Substitutions in a nanobody against a Clostridium perfringens HTH domain-containing protein

The target is an HTH domain-containing protein from Clostridium perfringens: MLRNKEKQVFLFFTNNKGESVTSKKVADELKISDCTIRNYIKLLHDVLIKNGAEIISKKDQGYILRINNNLNFNTFIQKNNINSIKKINWIV

The starting nanobody, numbered sequentially along its chain, is: EVQLVESGGGLVQAGGSLGLSCSASGLTFRLNSFGWYRQAPGKQREFVARISLYGVAFYADTVKGRFTISRDNAKNTVYLQMNSLKPEDTAVYYCSSLDKDLHEYWGQGTLVTVSS

Predicted structure:
Amino acid sequence: MLRNKEKQVFLFFTNNKGESVTSKKVADELKISDCTIRNYIKLLHDVLIKNGAEIISKKDQGYILRINNNLNFNTFIQKNNINSIKKINWIV
Amino acid sequence: EVQLVESGGGLVQAGGSLGLSCSASGLTFRLNSFGWYRQAPGKQREFVARISLYGVAFYADTVKGRFTISRDNAKNTVYLQMNSLKPEDTAVYYCSSLDKDLHEYWGQGTLVTVSS
């Protein structure tokens, strides 16, 4: 289960359809420090690795969500009530 | 500099077995997670298997039950044992590492060809 602030950060990844997301962009939108956002991204990765996905740091581009198991990830999305996206088909 | 070197690729008959190795240097091996990915000609690279820094393994559904990922922290090596191989498993297999800051590194790949 994602906590509220983790869900807010996660939505930036799911709303960007697999394109890179910079910690600065998230920090600007959520009005939270860049350092805090990077820490949330690491915590989010730890939850996602057990649920068929991972977050990868791309040098000079930010972070990207990579889906390793679409079924497990969609189940995770459903269990966490991610209202803006019902299905995510980001198979890399 | 981080280096990942795959080995063990080759030609194998359908139904056969093949073991791949990935030798890692220039990183703190025990603090990294590792994965295997594959890319067939004309297709996107796809996930095969991943192993966490504490040894928990995850697999793509297409290889579950046939492939086994493992790691040896003493030898700085990640393995992929592939059994019951199918022609659809033909691809270049890549080793990747992910450090605690989520920086990703890739090997150059090793070719696996499964003939019918």

Nothing here is measured: the structures are modelled, and each outcome comes from comparing how the predicted interfaces are rated.

We begin with E104K, in the nanobody's CDR3. E104 lies against the target's I56 and forms salt bridges with its K58 and R66. The mutant is disfavored by the calculation and has no reliable docked position. Presumably lysine trades attraction to two basic residues for repulsion.

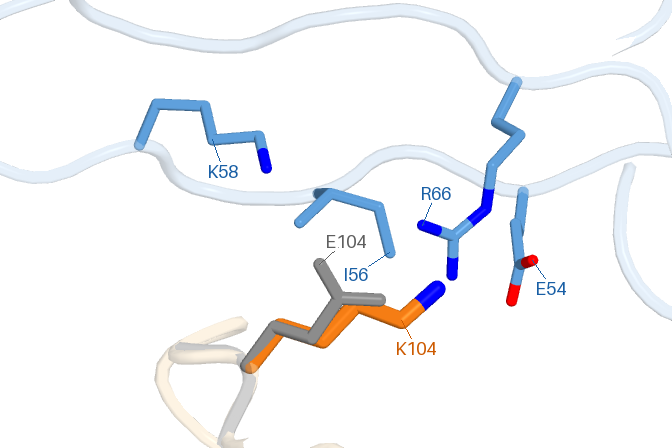
E104K is overlaid on the earlier pose near target I56, K58 and R66, with the old side chain gray, the new one orange and target residues blue. Dashes in these pictures mark polar contacts in a single prediction; the text counts only contacts that most of the models share.

L102A changes another CDR3 residue. L102 nestles against target H45, I55 and Y63, while its backbone hydrogen-bonds to the backbone of target S57. This mutant comes out behind in the prediction, with its placement uncertain. Alanine probably leaves too much of the leucine's space empty.

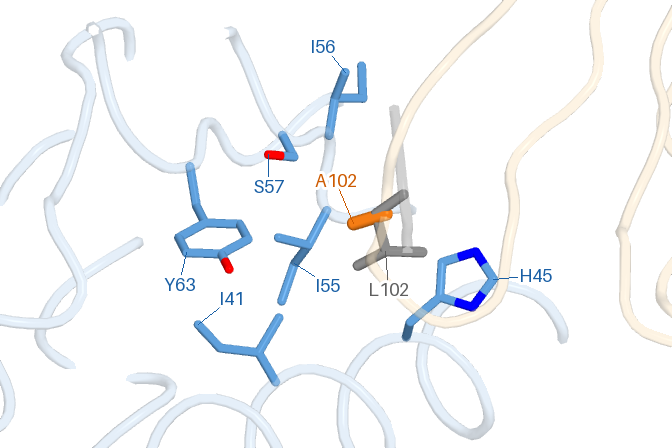
L102A is shown with target H45, I55, S57 and Y63.

Next is R50K/K100W/E104Y. In CDR2, R50 touches target I49 and pairs with target E54, though it sits near the similarly charged R66. In CDR3, K100 only grazes target K42, and E104 has its two salt bridges. The combination is expected to hurt, and no dependable binding mode emerges. Losing the charge at 104 may contribute, but we cannot separate the three effects.

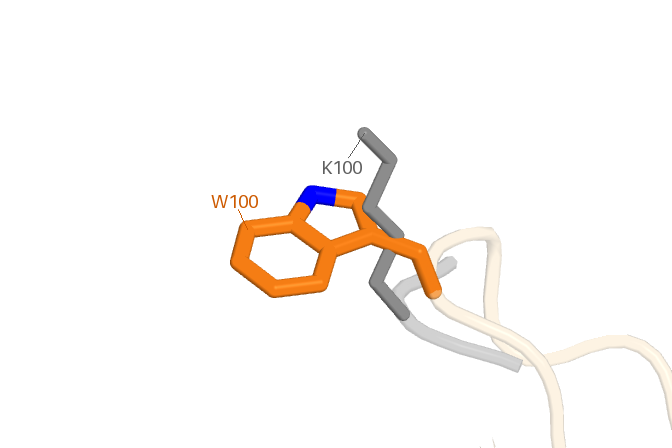
K100W is overlaid on the earlier pose, with no target residue close enough to draw.

K100M replaces only the lysine that brushes target K42. The mutant is predicted to destabilize the complex, and its docking is uncertain. So marginal a contact does not explain the result.

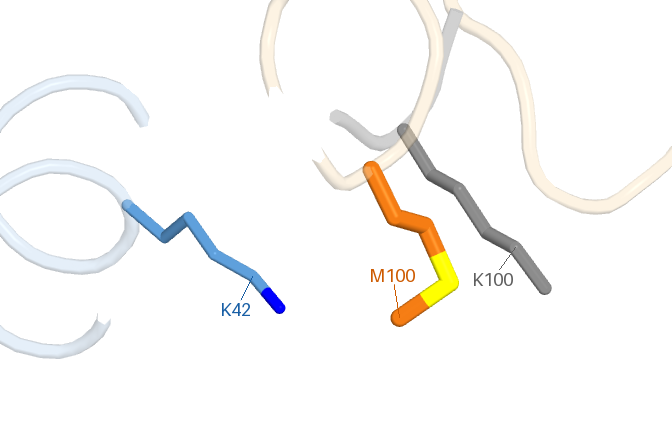
K100M is shown beside target K42.

L98S/L102V/E104Q alters three CDR3 residues. L98 rests on target H45 and I56, L102 on H45, I55 and Y63, and E104 reaches K58 and R66. The calculation disfavors this mutant and cannot place it with confidence. Hydrophobic surface and a charge disappear together, and either loss could matter.

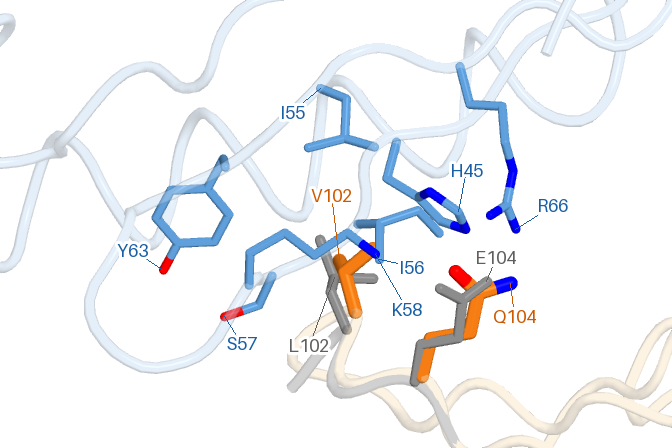
L102V and E104Q are overlaid on the earlier pose near target H45, I55, K58, Y63 and R66.

Now take L102V alone, at the leucine that meets target H45, I55 and Y63. It comes out behind in the prediction, again without a trustworthy pose. Valine is hydrophobic, but it is shorter and branches next to the backbone, so shape seems to matter here.

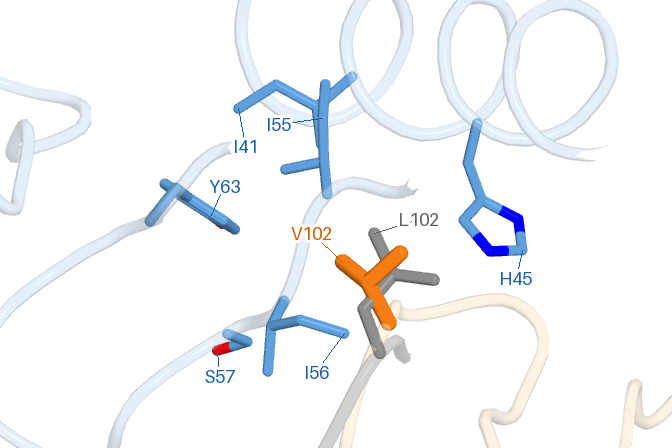
L102V is shown with target H45, I55, S57 and Y63.

F58M takes us to CDR2, where F58 lies against target I49 and K50. The prediction is essentially unchanged, and the starting design remains the current lead. Methionine keeps the contact with K50 and touches G52 in place of I49. A flexible nonpolar chain can apparently stand in for the ring.

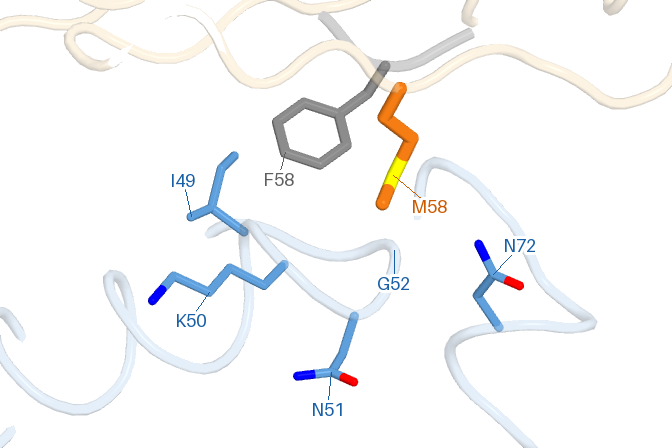
F58M is shown with target I49, K50 and G52.

S33H is in CDR1, where S33 makes no consistent contact with the target. This substitution is favored by the calculation and is carried into the current lead. Histidine reaches H45 and I49 on a target helix, so its larger ring plausibly fills space that serine left open.

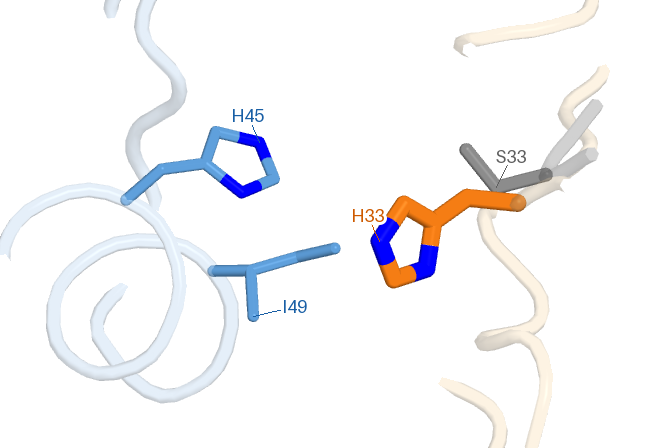
S33H is shown with target H45 and I49.

On this background we try E104Q. In the current lead, E104 touches target I56 and has a salt bridge with R66. The mutant falls far behind in the prediction and has no convincing pose. Glutamine is nearly the same size as glutamate but neutral, which points to the negative charge as the important feature.

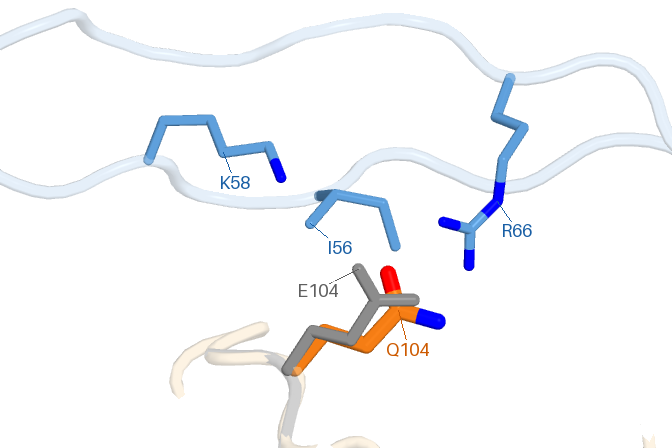
E104Q is overlaid on the earlier pose near target I56, K58 and R66.

In F58R/L102Y/E104P, the substitutions replace F58, now resting on target K50, along with L102 in its site by target H45, I55 and Y63, and E104, the partner of target R66. The set is expected to hurt badly, and the docking becomes unreliable. Arginine could repel K50, tyrosine could crowd the leucine's site, and proline removes a salt bridge, but none can be singled out.

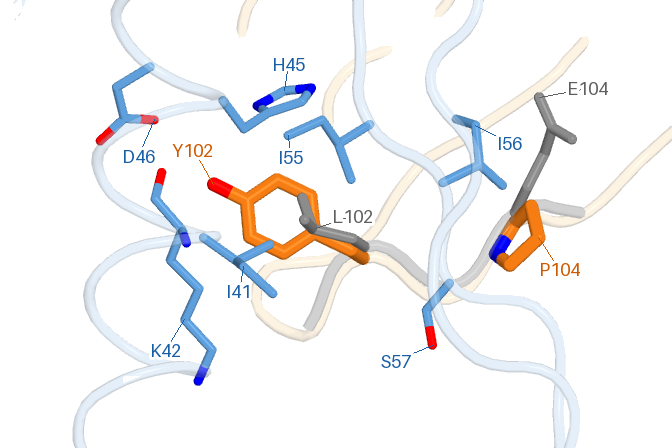
L102Y and E104P are overlaid on the earlier pose near target H45, I55, I56 and S57.

L102E puts an acid where leucine contacts target H45, I55 and Y63. The calculation strongly disfavors it and settles on no firm arrangement. A charged group is probably costly to bury against these largely nonpolar surfaces.

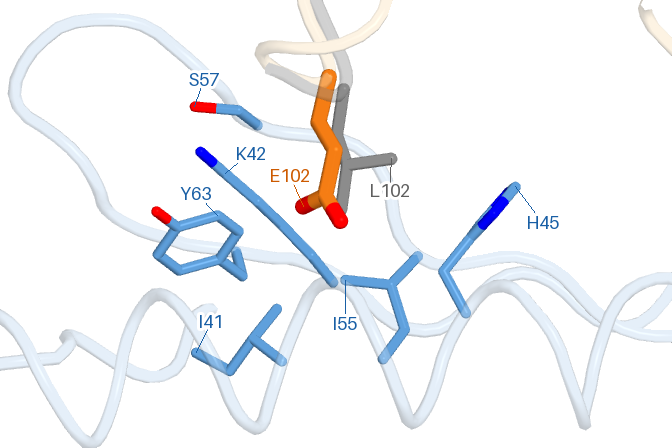
L102E is overlaid on the earlier pose near target H45, I55 and Y63.

L102F offers the same three target residues an aromatic ring in place of leucine. It is predicted to destabilize the complex severely, leaving the nanobody's position in doubt. Since both smaller and larger nonpolar residues fare worse, the site appears to demand a close fit.

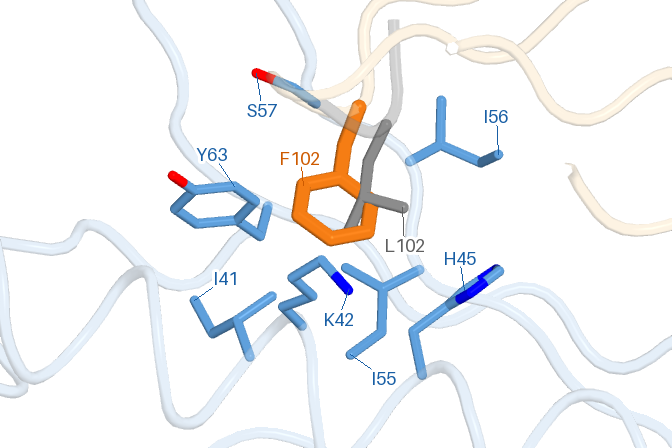
L102F is shown with target H45, I55, S57 and Y63.

L98I rearranges the branching of the CDR3 leucine that touches target H45 and I56. The mutant comes out ahead in the prediction and becomes the current lead. Isoleucine keeps I56 and gives up H45, while the nanobody's framework Y37 gains a hydrogen bond to target N68. The new shape may let the nanobody seat a little differently, although the local contacts alone do not explain the gain.

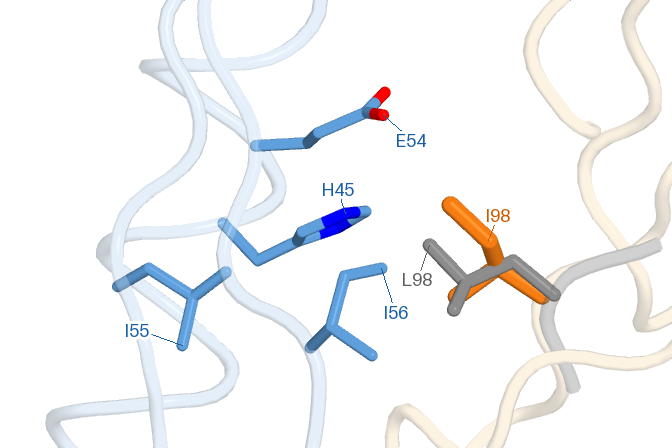
L98I is shown with target H45, E54, I55 and I56.

With I98 in place, we try L102N. The leucine still contacts target H45, I55 and Y63, with its backbone bonded to S57. The mutant is heavily disfavored by the calculation and cannot be docked reliably. Asparagine branches at the same point as leucine but is polar, suggesting that the site needs nonpolar character as well as fit.

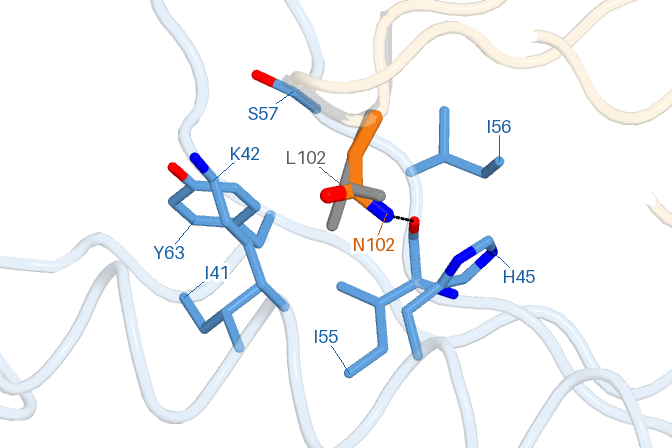
L102N is shown with target H45, I55, S57 and Y63.

F58Y adds a hydroxyl to the CDR2 ring, which in the current lead lies against target G52, N69 and N72. The substitution is expected to help, and we keep it. Tyrosine contacts G52, N68 and N69 and hydrogen-bonds to N68, while the nanobody's Y59 gains a backbone hydrogen bond to target N69. These asparagine-rich surroundings likely reward a side chain that can both pack and hydrogen-bond, which phenylalanine and methionine do poorly.

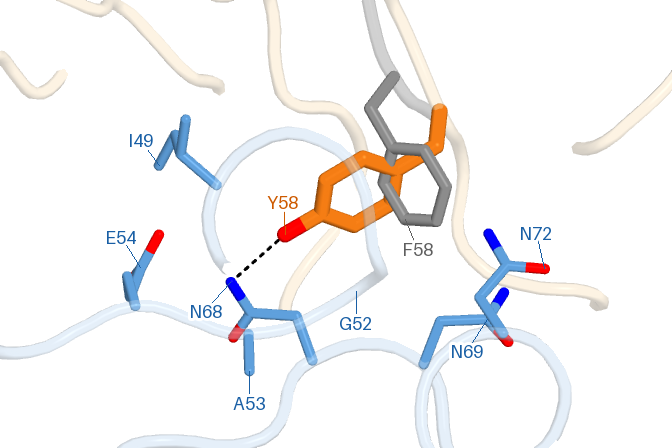
F58Y is shown with target G52, N68, N69 and N72.

S52T/Y54D/Y59T changes three CDR2 residues. S52 touches target I49, Y54 has no lasting contact, and Y59 bonds through its backbone to target N69. This mutant is predicted to stabilize the complex and becomes the current lead. T52 contacts both I49 and K50 of the target, D54 forms a salt bridge with K50, and T59 preserves the backbone bond. The nanobody's Y58 leaves target N68, now lying against K50 and hydrogen-bonding to the backbone of I49, and its framework D61 loses a hydrogen bond to target N69. Closer engagement of K50 is a plausible reason for the gain, but the credit belongs to the three substitutions together.

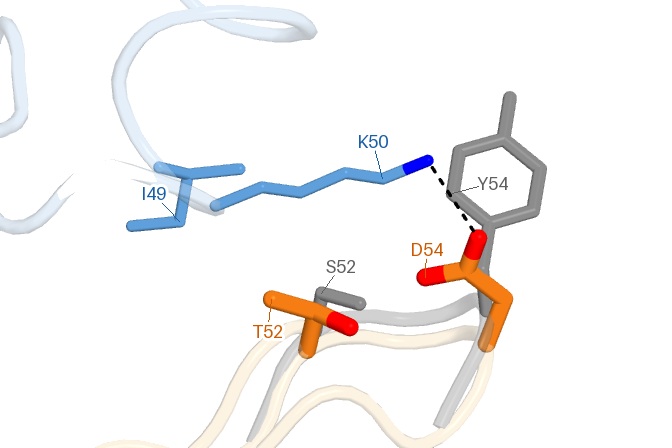
S52T and Y54D are shown with target I49 and K50.

That mutant is the best design overall, carrying S33H/S52T/Y54D/F58Y/Y59T/L98I. It comes out far ahead of the start in the prediction, with a confidently modelled interface: EVQLVESGGGLVQAGGSLGLSCSASGLTFRLNHFGWYRQAPGKQREFVARITLDGVAYTADTVKGRFTISRDNAKNTVYLQMNSLKPEDTAVYYCSSIDKDLHEYWGQGTLVTVSS

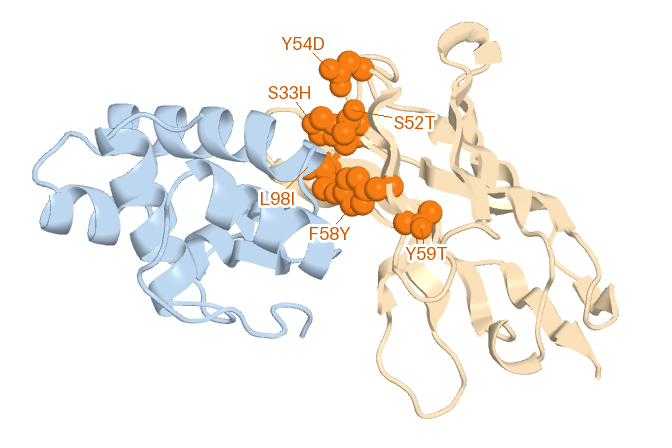
The final complex is shown with the target pale blue, the nanobody pale orange and side chains that differ from the start as orange spheres.

So what does this target want? The predictions favor two fixed points in CDR3: leucine at 102, fitted against target H45, I55 and Y63 with its backbone paired to S57, and glutamate at 104, facing target R66. Nearby, they prefer isoleucine to leucine at 98, against target I56.

They also favor covering the target helix around I49 and K50, with histidine at nanobody position 33, tyrosine at 58, and the jointly introduced T52, D54 and T59, which bring added packing and an acid for K50. Other nanobody contacts persist without being tested singly: R50 pairs with target E54, D101 pairs with target K42, Y37 hydrogen-bonds to target E54, R66 and N68, and F47 rests on target N68.

The changes to avoid, according to the predictions, are a smaller, bulkier or polar side chain at 102, a neutral or positive one at 104, and methionine in place of K100, even though that lysine hardly meets the target.